Designing a nanobody against holo-[acyl-carrier-protein] synthase

The target was bacterial holo-[acyl-carrier-protein] synthase: MIIGIGNDIFEVTRMKRELERDGESLKRQLFTPREIVYCESKRYPERHFAARFAAKEALLKALSTGLTTEMSWHEVEIQNKQNGQPFFMLSGKILETANRLGANKLFLSLSHTEEWASANVILES

The starting nanobody, numbered sequentially rather than by an antibody scheme, was: QVQLVESGGGLVQAGGSLRLSCAASGRTDSITAMGWFRQAPGKEREFVAVVRLPFGRTDYAHSVKGRFTISRDNAKNTVYLQMNSLKPEDTAVYYCAVRALLGPYDSRPYWGQGTQVTVSS

All structures and binding outcomes described here were computed, not measured.

The first design carried Arg99→Phe in the binder's CDR3. The arginine had lain against target Thr69, Glu70 and Met71 and hydrogen-bonded to their backbone. The substitution was predicted to make a far worse binder. No reliable pose emerged, probably because a phenyl ring cannot donate those hydrogen bonds. The starting nanobody remained the parent sequence.

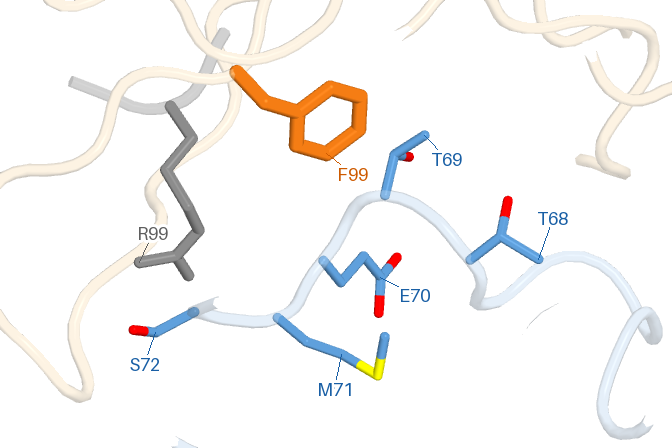
Arg99→Phe beside target residues Thr68 to Ser72, with the old side chain gray, the new one orange and the target's residues blue. Each close-up shows one of several predicted models, with close polar atoms joined by dashes; the text counts only contacts that most of the models share.

Next came Arg57→Glu/Tyr105→Leu/Ser107→Lys. In CDR2, Arg57 had formed a salt bridge with target Asp8, bonded to the Ile9 backbone and touched Phe10. In CDR3, Tyr105 had met target Pro33 and His74, while Ser107 grazed target Ser72. Predicted binding fell sharply, and the binder could not be placed with confidence. Repulsion between the new glutamate and target Asp8 may have contributed, but no substitution was tested alone.

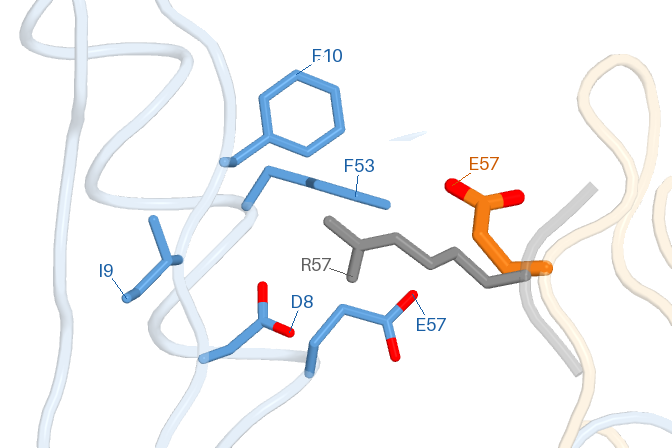
Arg57→Glu, laid onto the parent's pose, near target Asp8, Ile9 and Phe10.

Thr32→Val/Arg52→Gln/Leu101→Met changed one residue in each CDR. Binder Thr32 and Leu101 had both rested on target Gln29, while Arg52 formed a salt bridge with target Glu57 and touched Trp73. Following these substitutions, the modelled complex was far more stable, and this became the parent sequence. Val32 kept the contact with target Gln29, Met101 nearly lost it, and Gln52 settled against target Leu67, hydrogen-bonding to its backbone. Binder Phe55 also reached target Leu30, Arg57 met target Glu57, and Tyr105 gained a backbone hydrogen bond with target His74. The glutamine's bond was a plausible source of the gain, though this design could not apportion credit.

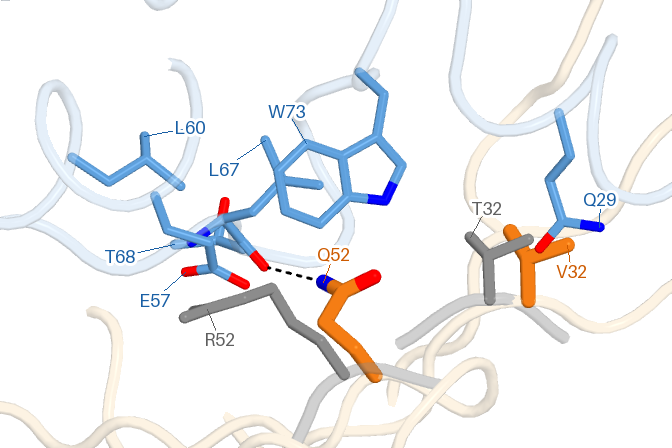
Arg52→Gln and Thr32→Val with target Gln29, Glu57, Leu67 and Trp73.

Gly35→Pro replaced a CDR1 residue that only brushed target Thr69. It made for a much poorer predicted binder, with no dependable pose. Proline may have distorted the backbone or needed more room than the site offered.

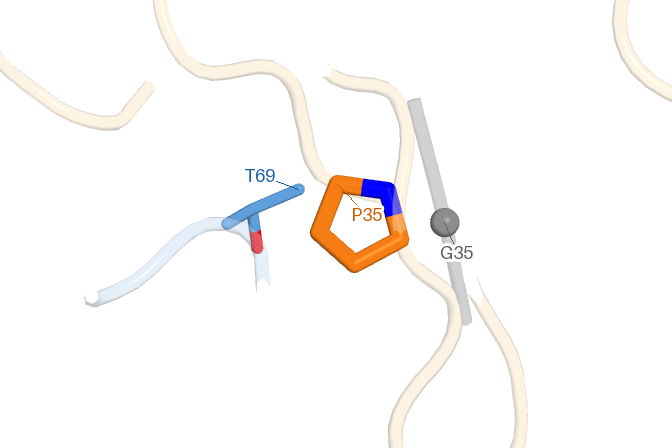
Gly35→Pro, laid onto the parent's pose, beside target Thr69.

Leu53→Phe altered a CDR2 residue with no persistent target contact. Relative to the parent sequence, it improved predicted binding and was carried forward. The new ring made no lasting contact either. Binder Tyr105 gained target Ile36, while the Arg45 salt bridge to target Glu70 and the Ala97 contact with target Thr69 disappeared. These changes did not explain the improvement.

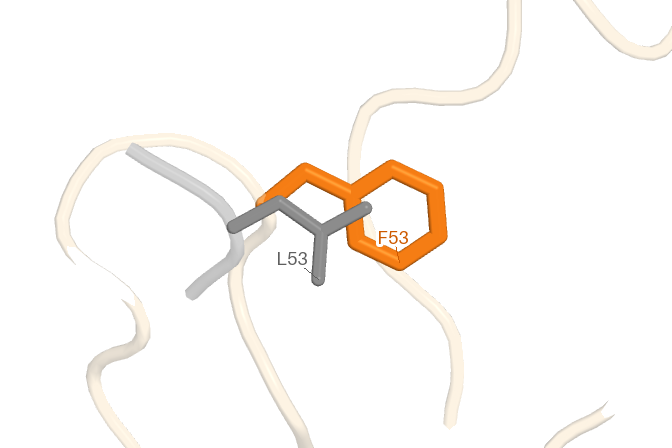
Leu53→Phe in the binder, with no target residue near enough to draw.

In Ser30→Arg/Gln52→Arg/Pro54→Leu, the CDR1 serine had no regular partner, the glutamine had held target Leu67, and the CDR2 proline had covered target Leu26 and Leu30. The resulting complex was computed to be much less stable. Arg30 found no steady contact, Arg52 paired with target Glu57 and touched Leu60 and Glu70, and Leu54 kept only target Leu30. The pose shifted, drawing framework Phe37 and Phe47 from target Glu70 and Thr68 to Leu67 and Gly66, presumably a poorer fit.

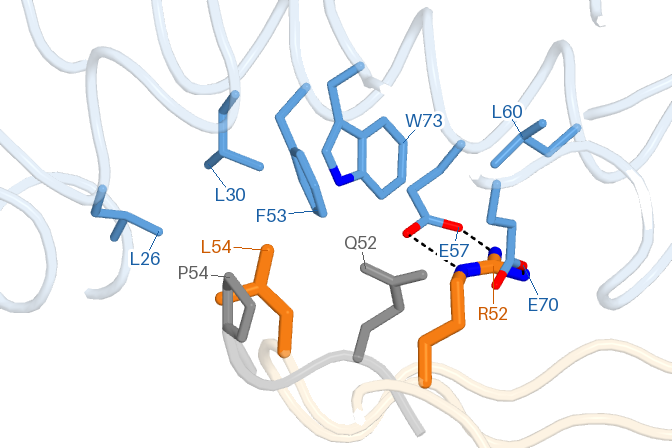
Pro54→Leu and Gln52→Arg with target Leu26, Leu30, Glu57 and Leu60.

Ala97→Asp put a charge where CDR3 lightly touched target Thr69. The prediction was a far weaker binder. The aspartate hydrogen-bonded to that threonine, but binder Val50 lost target Thr68, and Tyr105 lost target Ile36 and its bond with His74. The cost of partly burying a carboxylate probably outweighed the new bond.

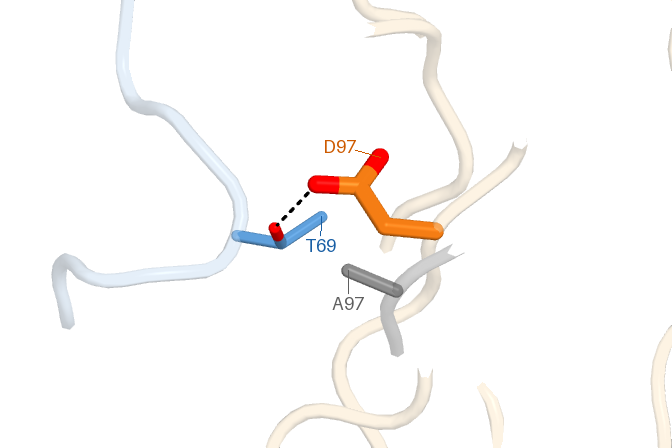
Ala97→Asp beside target Thr69.

Val32→Thr/Gln52→Arg/Pro54→Ile replaced residues that had touched target Gln29, Leu67 and the Leu26–Leu30 pair, respectively. This design greatly reduced predicted binding. Thr32 stayed on target Gln29, Arg52 bridged to target Glu57 while touching Leu67 and Trp73, and Ile54 met target Leu26 and Gln29. Binder Arg45 regained its salt bridge, but Val50 lost target Thr68 and Phe55 lost target Leu30. Arg52, shared with the earlier design containing Leu54, was a likely cause.

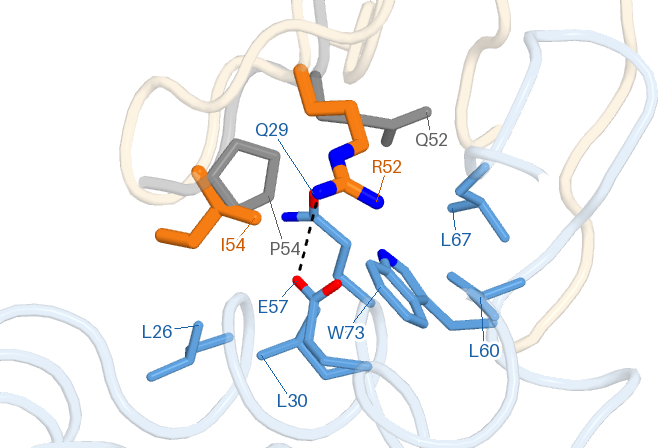
Gln52→Arg and Pro54→Ile with target Leu26, Gln29, Glu57 and Leu67.

Pro54→Ile was then made alone, at the site facing target Leu26 and Leu30. Following it, the complex was predicted to be more stable, and the substitution joined the parent sequence. Isoleucine kept both leucines and added target Gln29, from which binder Val32 drew back. Binder Arg45 and Ala97 recovered target Glu70 and Thr69, respectively. The branched hydrophobic side chain probably filled this helical surface better. A useful substitution had thus been hidden in an unfavorable combination.

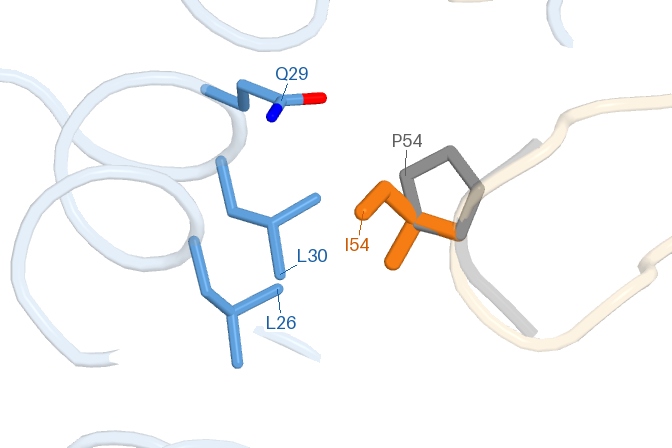
Pro54→Ile with target Leu26, Gln29 and Leu30.

Gln52→Arg, also alone, replaced the side chain bonded to the backbone of target Leu67. It was predicted to make a far worse binder. Arginine touched target Leu67 and Trp73 and paired with Glu57, but the backbone bond was gone. Binder Arg57 gained target Asp8 and Phe10, while Phe55 lost target Leu30 and Pro104 lost target Arg28. This isolated the value of glutamine, whose compact shape and backbone bond apparently suited the site better than a salt bridge that rearranged other contacts.

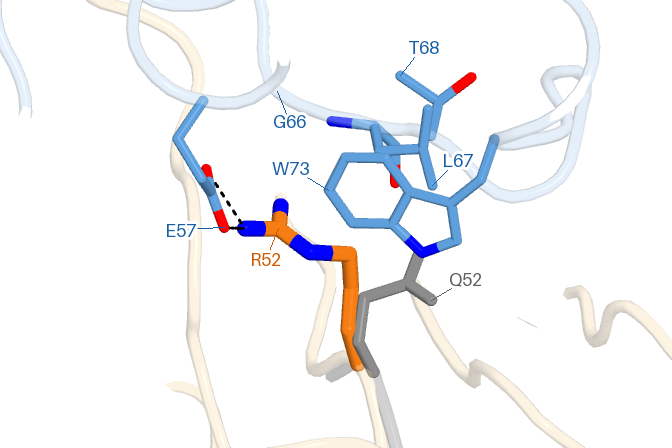
Gln52→Arg with target Glu57, Leu67 and Trp73.

Val32→Ile enlarged a CDR1 side chain that now only grazed target Gln29. It did essentially nothing to predicted binding and was not kept. Isoleucine made fuller contact with that glutamine, suggesting that this contact was worth little.

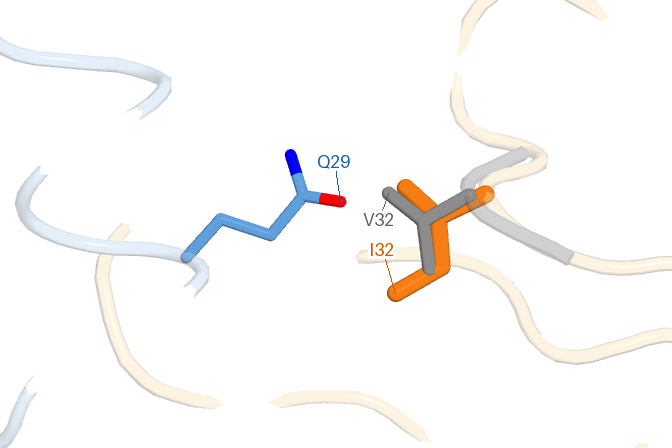
Val32→Ile beside target Gln29.

Gly35→Thr added a side chain where the binder just reached target Thr69. Afterwards the complex was computed to be far less stable, and its pose was uncertain. Taken with the proline result, this suggested that the position needed glycine's small size or backbone freedom.

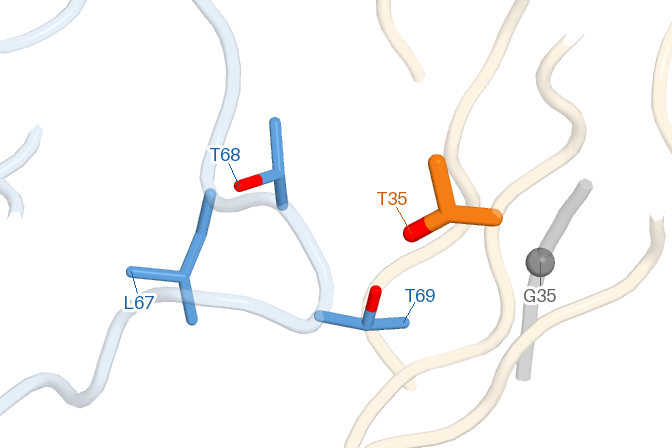
Gly35→Thr with target Leu67, Thr68 and Thr69.

Arg99→Trp replaced the CDR3 residue bonded to the backbone of target Thr69, Glu70 and Met71. The expected result was a much worse binder, and no convincing pose was found. Like phenylalanine, tryptophan presumably could not reproduce arginine's spread of hydrogen-bond donors.

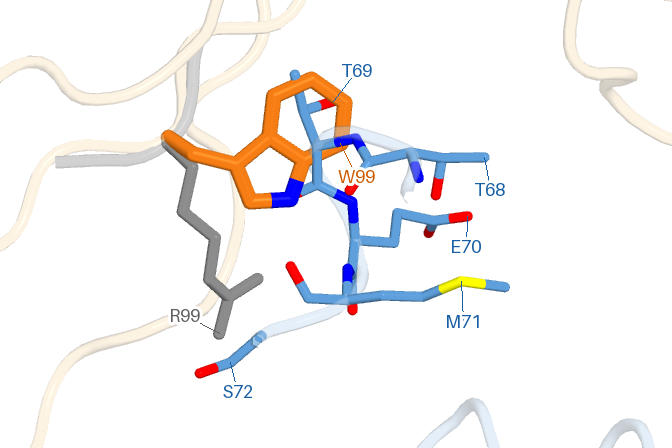
Arg99→Trp, laid onto the parent's pose, beside target residues Thr68 to Ser72.

Phe55→Pro/Arg57→Ser/Ala97→Val followed. In CDR2, Phe55 had nestled among target Phe10, Arg14, Glu18, Leu30 and Phe53, and Arg57 had formed a salt bridge with target Glu57. Ala97 had touched target Thr69. Predicted binding dropped far below that of the parent sequence, leaving no trustworthy pose. Loss of the ring, loss of the charge and crowding by valine were all possible causes.

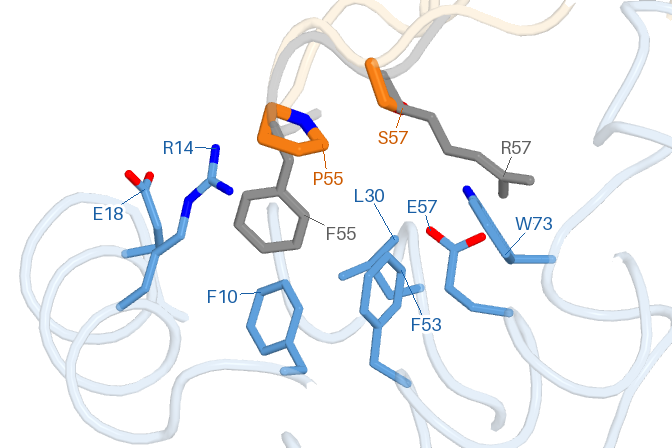
Phe55→Pro and Arg57→Ser, laid onto the parent's pose, with target Phe10, Arg14, Phe53 and Glu57.

Ala97→Gly removed the methyl group resting on target Thr69. The modelled complex was about equally stable, and the parent sequence kept alanine. Glycine scarcely reached the threonine, while binder Phe37 gained target Thr68. The methyl thus seemed dispensable at a site that had not tolerated aspartate.

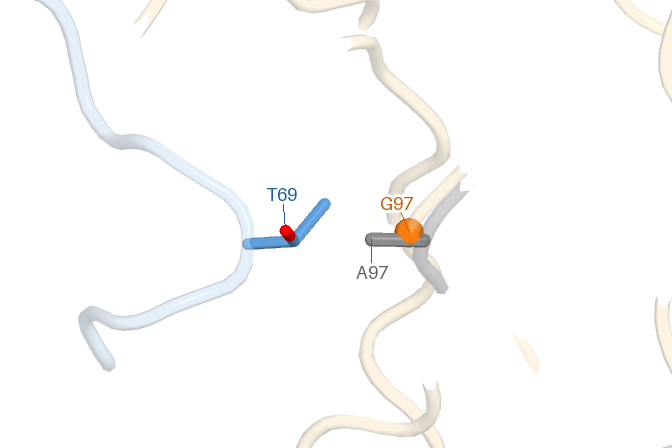
Ala97→Gly beside target Thr69.

Phe55→Tyr/Arg57→Tyr/Pro109→Ser changed the ring in the pocket around target Phe10, the partner of target Glu57, and a CDR3 proline that skimmed target Thr69. Together they made for a far poorer predicted binder with no well-defined pose. A buried hydroxyl, a missing salt bridge or a looser loop could each have contributed.

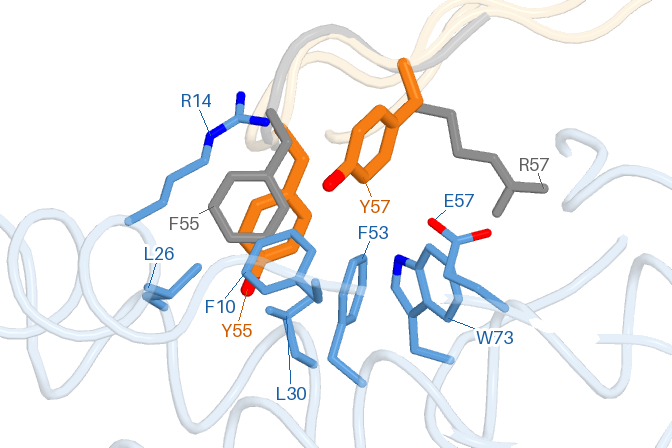
Phe55→Tyr and Arg57→Tyr, laid onto the parent's pose, with target Phe10, Leu30, Phe53 and Glu57.

Phe55→Val alone shortened the side chain lying among target Phe10, Arg14, Glu18, Leu30 and Phe53. It reduced predicted binding severely, and no reliable contacts could be assigned. Valine, though hydrophobic, was probably too short to fill the pocket.

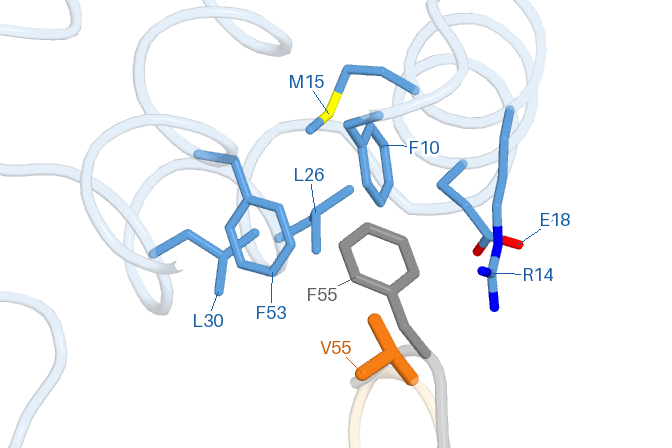
Phe55→Val, laid onto the parent's pose, with target Phe10, Arg14, Glu18, Leu30 and Phe53.

The best design overall, predicted to bind far better than the starting nanobody, carried Thr32→Val/Arg52→Gln/Leu53→Phe/Pro54→Ile/Leu101→Met: QVQLVESGGGLVQAGGSLRLSCAASGRTDSIVAMGWFRQAPGKEREFVAVVQFIFGRTDYAHSVKGRFTISRDNAKNTVYLQMNSLKPEDTAVYYCAVRAMLGPYDSRPYWGQGTQVTVSS

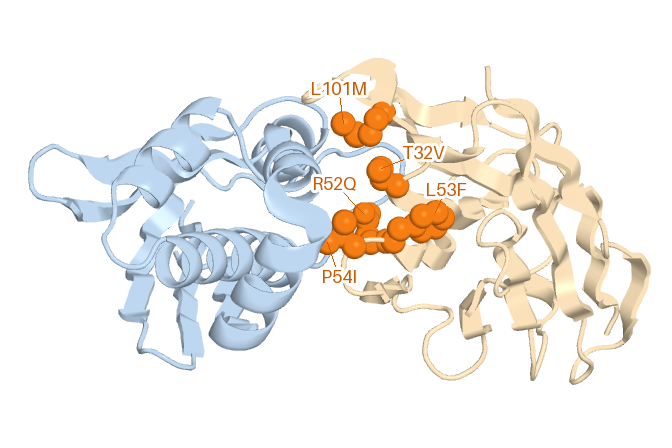
The whole final complex, with the target pale blue, the binder pale orange and the side chains that differ from the start as orange spheres.

Against this target, the predictions favored a binder that combined hydrogen bonds to a loop with hydrophobic packing on the helices. The target loop from Leu67 to Met71 called for side chains able to bond to its backbone, namely binder Gln52 and Arg99. The hydrophobic surface around target Phe10, Leu26, Leu30 and Phe53 was best served by binder Ile54 and the aromatic ring of Phe55. Phenylalanine was also preferred at binder position 53, for reasons the contacts left open. Binder Arg57 paired with target Glu57, Tyr105 lay against target Arg28, Pro33 and His74, and framework Phe37, Arg45 and Trp111 surrounded target Glu70, although none of these was tested alone.

The predictions allowed some freedom at binder positions 32 (valine or isoleucine) and 97 (alanine or glycine). They argued against arginine at 52 despite its salt bridge, aromatic rings at 99, a short side chain at 55, aspartate at 97, and proline or threonine in place of Gly35.